How do you grip a surface where greasy and charged side chains sit side by side? This site on an excisionase is mostly helical, with phenylalanine, leucine and a loop tryptophan among arginines and glutamates. A binder has to cover the oily groups without stranding the charges away from water.

The target sequence: MTKIEMVSRYADLARQRSELFLQSGSGWNADIERREKAILGEMAALEAAIKLPVQEEQAIPEMLTIRKAAERTGLSYDCIRKLCLQKKITFVMVGTKYLVNFGKLVDFLNGQGANA

The starting nanobody: QVQLQESGGGSVQAGGSLTLSCAASGYTENIYLIGWFRQAPGKENEGVAAIDIDGGYTTYADSVKGRFTISRDNAKDTVYLRMNSLKPEDTAIYYCASNVYYPSTGRTKIYWGQGTQVTVSS

Modelled complex:
């Protein structure tokens, strides 16, 4: 089960728990409590699994065009393009467009300040 | 012990709006659900809306979907029920309720407010 699937299952269990709560208007009985305890147990297991330090699919980097990256950082288009060409930051080509890994651009800017 | 205090009830014409508030105090750290129930004269108490404290997930009874919105102010331990497009059949005493889990006993307790009257006239 991926972390995306675990998060979706957790949300569905939270919805089920809320529905049980709304059914309890006539009384919180042993059947409702047993069903809720089962939901809470599964939610706790998912929460622990979601927090495990693994490389995960939802860690897809934020990829921006050079123009968008320039807008967000205040750097010029040419500055970011040169960083890509000099291989100082991570990027990919999609067709003829550069897509810049924004997290790596930010890391470079922070690290260059610290290293300088 | 959890204390729940409702406010915001009153009288309104059909099609009108009201916002109910529920302030929680006391042992609030282990509250994980807060919601609204209502009881009309001669009818059973029914669940209206609930909010999951940790995830913010909301759930509504079919009869109020699209008209009522539950929300939470984390800083105040306060939950709101915004009721729009009110109908005479929404007339009821509205109760705030919360689930509290007690790790020492492994049990869940439900705490109830005293209720606030909502009256919708045609």
């Amino acid at each position: 089960m991926t972390k995306i699937e675990m998060v979706s299952r957790y949300a569905d269990l939270a919805r089920q728990r809320s529905e049980l709560f709304l059914q309890s208007g006539s009384g919180w009985n042993a059947d409702i409590e047993r069903r809720e305890k089962a939901i809470l147990g599964e939610m706790a297991a998912l929460e622990a699994a979601i927090k495990l330090p693994v490389q995960e699919e939802q860690a897809i980097p934020e990829m921006l065009t050079i123009r968008k990256a320039a807008e967000r950082t205040g750097l010029s288009y040419d500055c970011i393009r040169k960083l890509c060409l000099q291989k100082k930051i991570t990027f990919v080509m999609v067709g003829t467009k550069y897509l810049v890994n924004f997290g790596k651009l930010v890391d470079f800017l922070n690290g260059q300040g610290a290293n300088a | 012990q959890v204390q729940l205090q409702e406010s915001g009830g009153g009288s309104v014409q059909a099609g009108g709006s009201l916002t109910l508030s529920c302030a929680a105090s006391g042992y609030t750290e282990n509250i994980y659900l807060i919601g609204w129930f209502r009881q009309a004269p001669g009818k059973e108490n029914e669940g209206v809306a609930a909010i999951d404290i940790d995830g913010g997930y909301t759930t509504y009874a079919d009869s109020v979907k699209g008209r009522f919105t539950i929300s939470r102010d984390n800083a105040k331990d306060t939950v709101y029920l915004r009721m729009n497009s009110l109908k005479p059949e929404d007339t009821a005493i509205y109760y705030c309720a919360s689930n509290v889990y007690y790790p020492s006993t492994g049990r869940t307790k439900i705490y109830w407010g005293q209720g606030t009257q909502v009256t919708v006239s045609s």

Numbering runs sequentially along each chain, with no antibody scheme. All structures and binding outcomes here are computer predictions, not measurements.

At the start, the nanobody's Leu33, Phe37 and Asn99 surround the target's Phe21, while its CDR3 loop covers the target's Trp28 and reaches Glu33 and Glu36. Each mutant is built on the best nanobody so far, which I call the working design.

The first mutant combines p.Tyr32Ser in CDR1 with p.Asn99Leu, p.Arg107Ile and p.Ile110Val in CDR3. Next to the starting design, it is predicted to bind better. Ser32 hydrogen-bonds to the target's Arg17, where tyrosine leaned on Arg17 and bonded to Glu36. Leu99 offers the target's Phe21 and Trp28 a hydrocarbon in place of an amide, and Val110 now touches both rings. The gain, which belongs to the whole set, comes despite lost salt bridges to the target's Glu33 and Arg17. All four mutations carry forward.

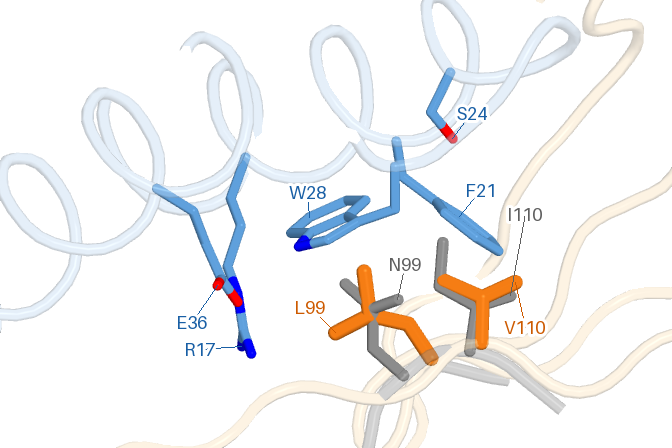
Mutations p.Asn99Leu and p.Ile110Val near the target's Phe21 and Trp28, with old side chains in gray, new ones in orange and target residues in blue. Only one of the repeated predictions is pictured each time, with dashes for its possible hydrogen bonds; the description keeps to bonds found in a majority of the models.

For p.Ser32Gly, the predicted verdict is strongly destabilizing for binding. No reliable pose emerges. Glycine removes the hydroxyl that bonded to the target's Arg17 and may also loosen CDR1, so Ser32 stays.

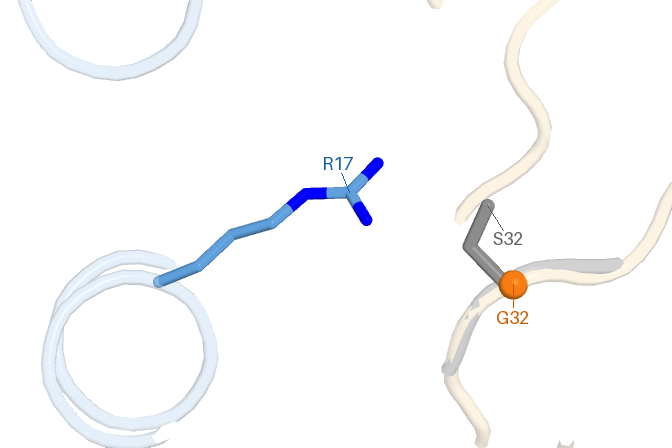
The p.Ser32Gly mutant laid onto the earlier design's pose, beside the target's Arg17.

With p.Ile34Pro and p.Gly35Asn in CDR1, predicted binding strength shrinks sharply. The original residues only graze the target's Phe21, yet the mutant has no credible placement. Proline restricts the backbone and asparagine needs more room than glycine, so the trouble may lie in the nanobody's own fold.

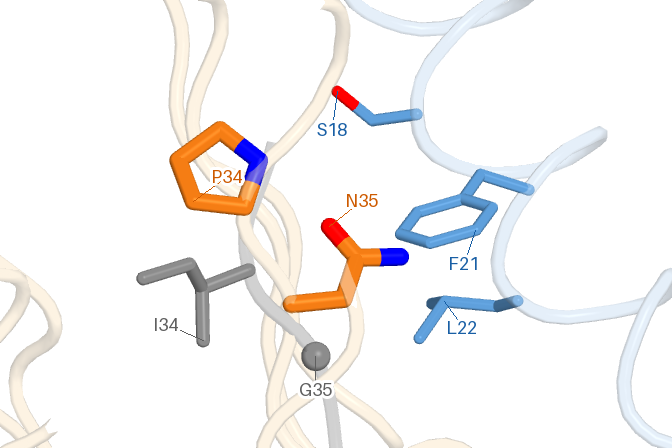
Mutations p.Ile34Pro and p.Gly35Asn by the target's Ser18, Phe21 and Leu22.

The p.Thr108Ser mutant, in CDR3, is expected to bind better than the working design. Serine keeps threonine's contact with the target's Trp28 and its hydrogen bond to Glu36, and adds a backbone hydrogen bond to Glu33. Shedding a methyl group perhaps lets the loop settle more comfortably. Ser108 joins the working design.

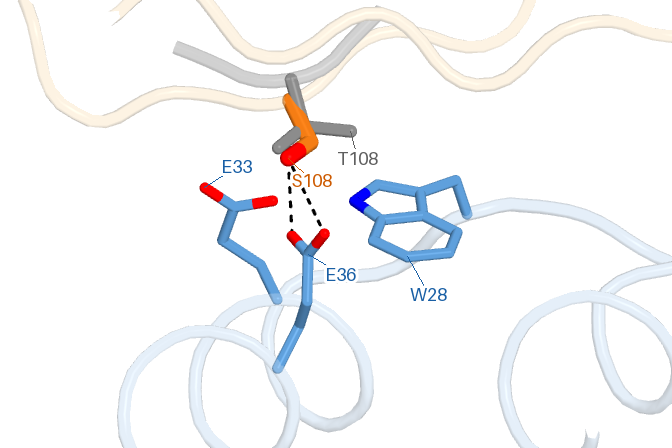
Mutation p.Thr108Ser with the target's Trp28, Glu33 and Glu36.

In CDR2, p.Thr59Tyr is computed to be roughly neutral for binding. Threonine lies against the target's Ser18, Glu19 and Leu22, while tyrosine keeps Ser18 and trades the others for Arg15. The exchange looks even, and Thr59 stays.

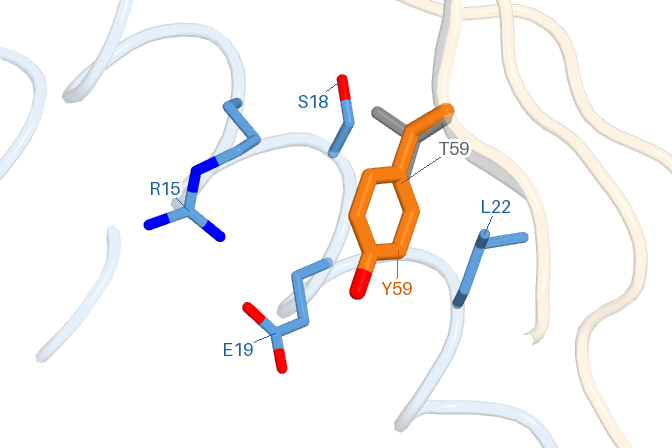
Mutation p.Thr59Tyr with the target's Arg15, Ser18, Glu19 and Leu22.

With p.Leu33Val and p.Gly35Asp, predicted binding falls steeply, and the model finds no convincing pose. Valine may be too short to span the target's Arg17, Ser18 and Phe21 as leucine does, and aspartate puts a charge near the Phe21 ring. Either could be responsible.

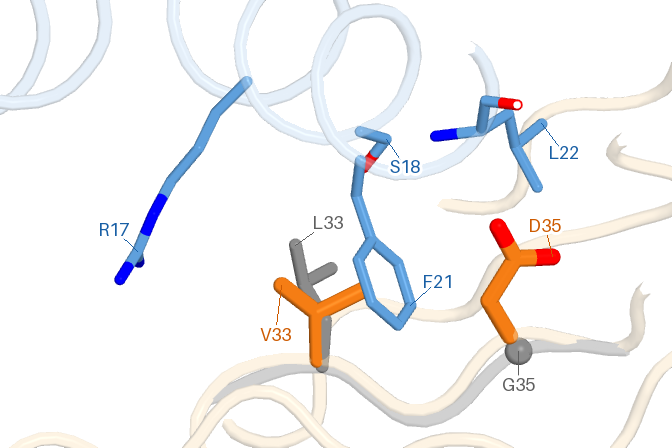
Mutations p.Leu33Val and p.Gly35Asp laid onto the earlier design's pose, near the target's Arg17, Ser18, Phe21 and Leu22.

The mutant pairing p.Leu33Ile with p.Ile107Arg is predicted to bind better. Ile33 covers the same target residues as leucine, with a different branching shape. Arg107 restores the salt bridge to the target's Glu33, which isoleucine hardly reached, and the nanobody's Tyr57 picks up the target's Arg15. The charge pair is a tempting explanation, but the mutations are not tested apart. Both are kept.

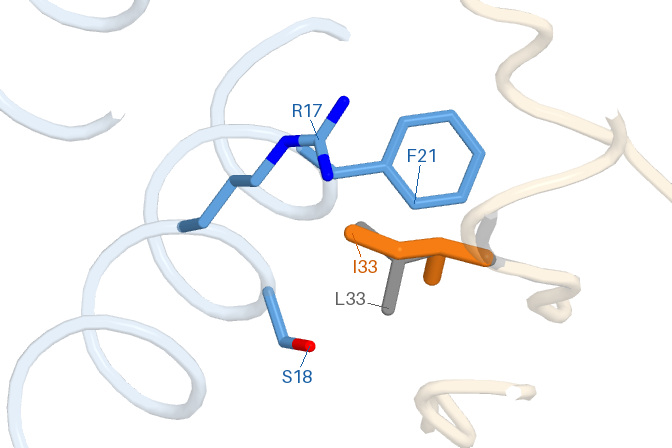
Mutation p.Leu33Ile with the target's Arg17, Ser18 and Phe21, the old binder laid onto the new pose.

Together, p.Ser32Ala, p.Tyr57Asn, p.Ala97Arg and p.Ser108Ile are computed to be strongly destabilizing. Arg97 bonds to the target's Phe21 backbone and Ser24, and Ile108 spreads onto Lys37 and Leu40. However, both serine hydrogen bonds go, along with the Arg107 salt bridge, and Asn57 gives up tyrosine's packing on the target's Ala11, Ala14 and Arg15. The new contacts seem a poor substitute.

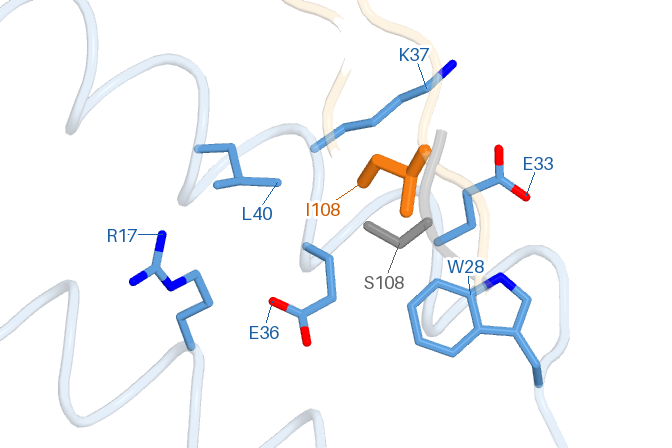
Mutation p.Ser108Ile among the target's Trp28, Glu36, Lys37 and Leu40.

For p.Gly55Arg, p.Tyr57Arg, p.Leu99Trp and p.Tyr101His, expected binding strength drops. Trp99 extends beyond the target's aromatic pair to Leu20, Ile32 and others, and His101 retains tyrosine's contact with Leu40. But Arg57 loses hold of the target, and Arg55, though bonded to the target's Tyr10, sits close to the like-charged Arg17. Repulsion and lost packing may outweigh the bigger footprint.

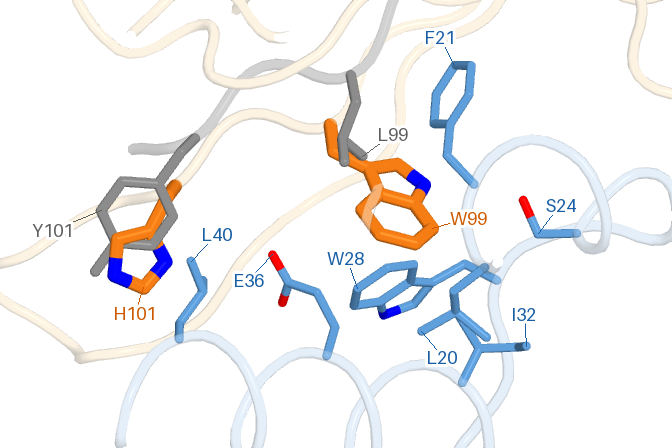
Mutations p.Leu99Trp and p.Tyr101His with the target's Leu20, Phe21, Trp28, Ile32 and Leu40.

A mutant carrying p.Glu29Asp, p.Gly56Asp, p.Ala97Gly and p.Tyr101Asn is predicted to bind far worse. Positions 29 and 56 make no lasting contact before or after, and 97 still just brushes the target's Phe21. Asn101 only skims the target's Leu40, where tyrosine packed. The pose also shifts, and the framework's Asn45 and Gly47 lose their hydrogen bonds to the target backbone, so the damage is hard to assign.

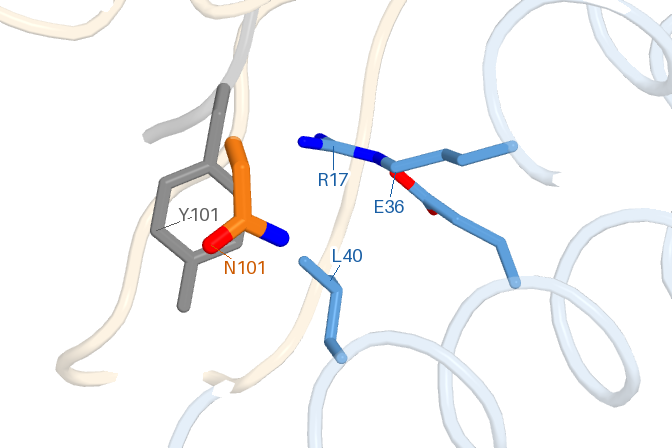
Mutation p.Tyr101Asn with the target's Arg17, Glu36 and Leu40.

The computed verdict on p.Asp54Gly in CDR2 is about neutral. Neither residue engages the target steadily, and the backbone bond between the nanobody's Gly47 and the target's Leu22 disappears at no evident cost. The working design keeps Asp54.

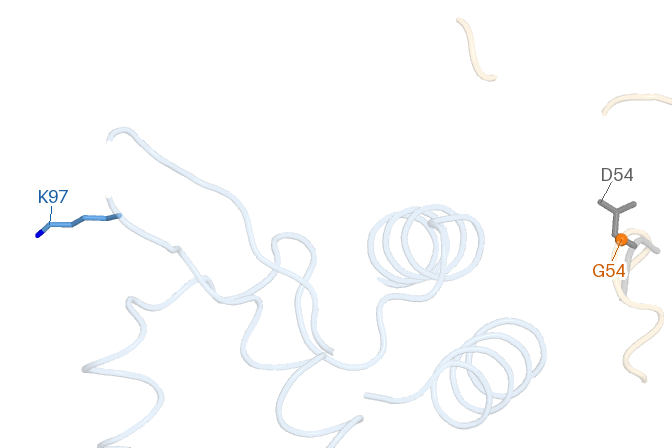
Mutation p.Asp54Gly, drawn with the target's Lys97.

With p.Thr28Tyr, p.Ser32Glu, p.Ile33Ser and p.Asp52Ile, predicted binding weakens greatly. Glu32 forms a salt bridge to the target's Arg17 and Ile52 finds Ala14, while position 28 stays out of contact. Yet Ser33 keeps only Phe21 of isoleucine's partners, and Ser108 loses its bond to the target's Glu36. An attractive charge pair apparently cannot offset these losses.

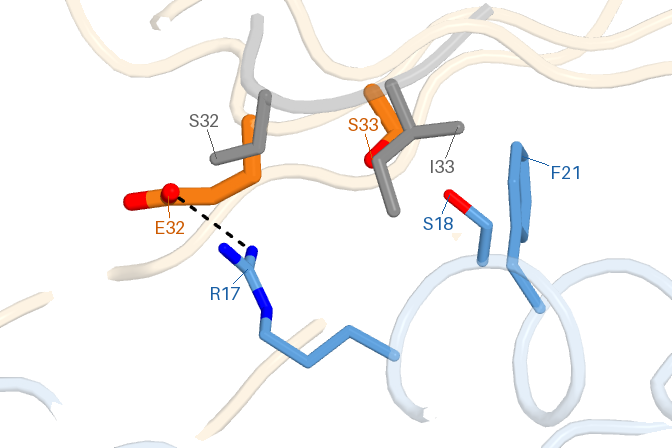
Mutations p.Ile33Ser and p.Ser32Glu with the target's Arg17, Ser18 and Phe21.

Compared with the working design, p.Thr28Ala, p.Ile53Lys, p.Tyr57Phe and p.Tyr101Arg give worse predicted binding. Positions 28 and 53 remain clear of the target, and Arg101 still rests on its Leu40. Phe57 holds the target's Arg15 but lets go of Ala11 and Ala14. That reduced coverage could matter, as could adding positive charge near an arginine-rich helix.

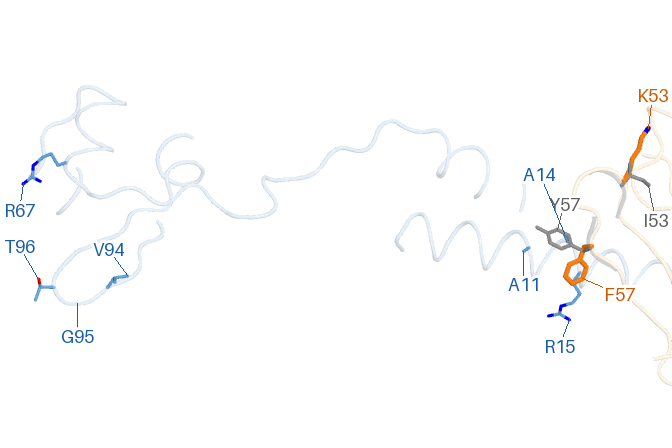
Mutations p.Tyr57Phe and p.Ile53Lys with the target's Ala11, Ala14 and Arg15, and its Arg67 and Val94 to Thr96.

The pair p.Gly55Thr and p.Ser108Thr is predicted to destabilize binding strongly. Thr55 comes just within reach of the target's Tyr10 and Ala14, and Tyr57 slips off Ala14. Thr108 still touches the target's Trp28 but here lacks the Glu36 hydrogen bond, and the neighboring Arg107 salt bridge breaks. This fits the earlier preference for serine, though Thr55 may share the blame.

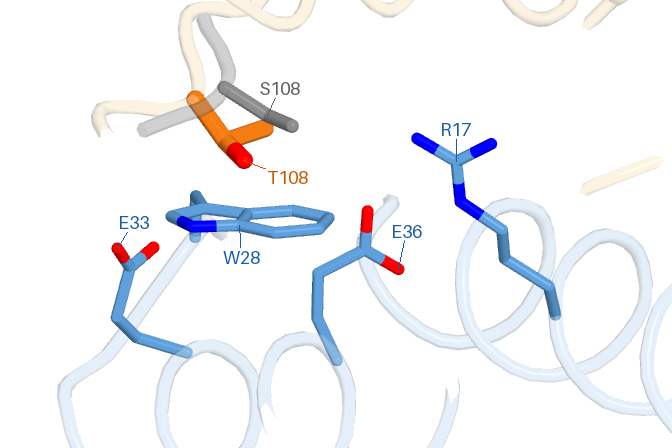
Mutation p.Ser108Thr with the target's Arg17, Trp28, Glu33 and Glu36.

For p.Ile33Tyr, p.Gly55Tyr, p.Leu99Lys and p.Gly106Glu, modelled binding strength shrinks a great deal. New interactions abound: Tyr33 bonds to the target's Arg17 and Glu36, Tyr55 packs on Tyr10 and Met43, Lys99 pairs with Glu36, and the Glu106 backbone bonds to Lys37. However, the pose moves and Ser32 loses the target's Arg17. Bulk at 33 and charge beside the aromatic rings may suit the site poorly.

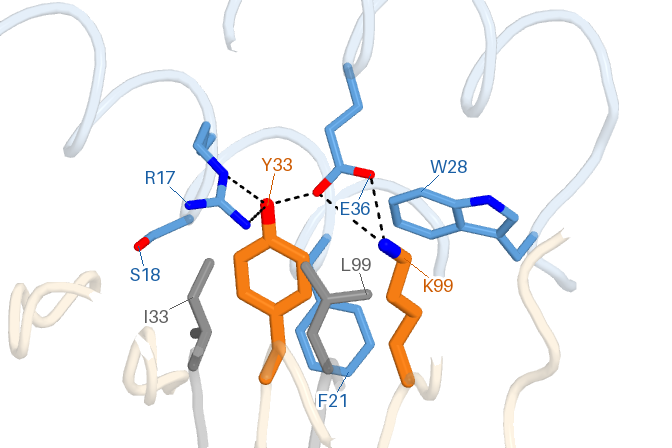
Mutations p.Ile33Tyr and p.Leu99Lys with the target's Arg17, Phe21, Trp28 and Glu36.

On its own, p.Leu99Asn is expected to bind worse than the working design. Asparagine keeps the target's Phe21 and gains a hydrogen bond to Glu36, but leaves Trp28. This single mutation suggests that leucine's nonpolar cover of both rings is worth more than the extra bond.

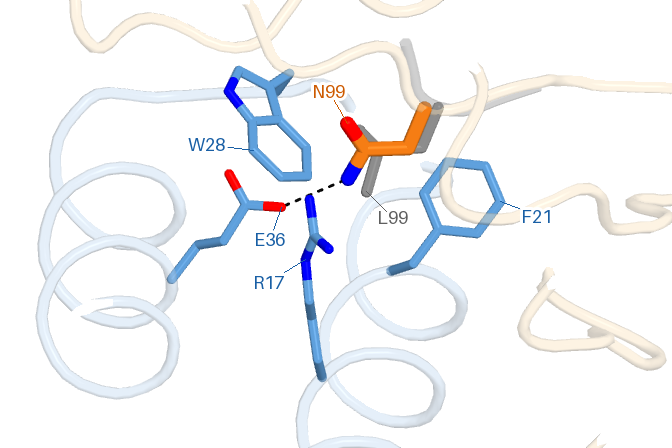
Mutation p.Leu99Asn with the target's Arg17, Phe21, Trp28 and Glu36.

The predicted verdict on p.Ala50Phe, p.Ile53Tyr, p.Ala97Glu and p.Val110Leu is strongly destabilizing. No trustworthy pose remains to inspect. Ala50 sits against the target's Leu22, Ala97 beside Phe21 and Val110 on Phe21 and Trp28, while Ile53 makes no steady contact. Crowding this patch or burying a glutamate there are plausible causes.

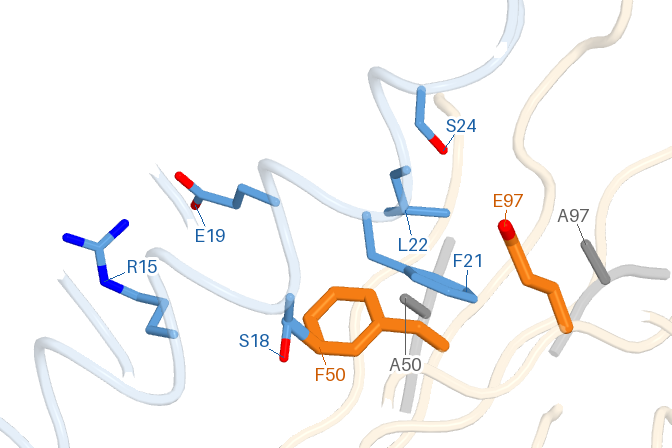
Mutations p.Ala50Phe and p.Ala97Glu near the target's Ser18, Glu19, Phe21, Leu22 and Ser24.

The best design overall carries p.Tyr32Ser, p.Leu33Ile, p.Asn99Leu, p.Thr108Ser and p.Ile110Val, with the original Arg107 back in place. It is predicted to bind far better than the start, with moderate confidence in the modelled interface.

Its sequence: QVQLQESGGGSVQAGGSLTLSCAASGYTENISIIGWFRQAPGKENEGVAAIDIDGGYTTYADSVKGRFTISRDNAKDTVYLRMNSLKPEDTAIYYCASLVYYPSTGRSKVYWGQGTQVTVSS

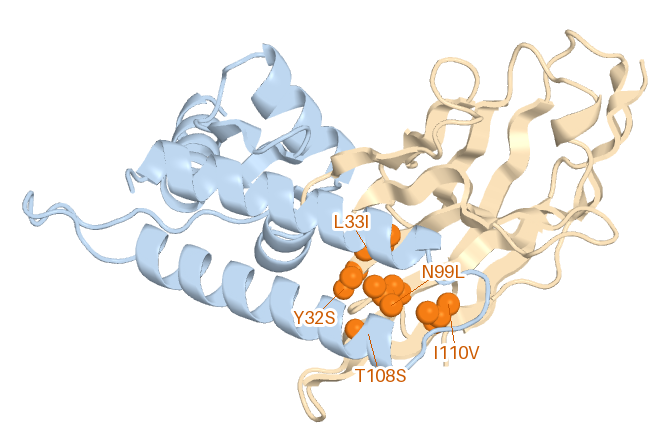
The final complex, with the target in pale blue, the nanobody in pale orange and side chains that differ from the start as orange spheres.

So what does this target want? The predictions favor medium-sized hydrophobic side chains over its Phe21 and Trp28, supplied by the nanobody's Ile33, Leu99 and Val110. Alongside them, the nanobody's Phe37, Ala50 and Thr59 cover the target's Leu22, Tyr57 lies along Ala11, Ala14 and Arg15, and Tyr101 rests on Leu40. For the target's charges, the predictions favor small hydroxyls, with Ser32 facing Arg17 and Ser108 facing Glu36, plus Arg107 opposite Glu33. Single mutations support Ser32, Leu99 and Ser108, while the rest is inferred from combinations and contacts.

The predictions argue against glycine at nanobody position 32, asparagine at 99 and branching at 108. More tentatively, they disfavor disturbing Ile34 and Gly35, replacing Tyr57, or adding bulk or charge at 50, 55 and 97. Extra contacts offer little predicted benefit when they come at the expense of this close fit.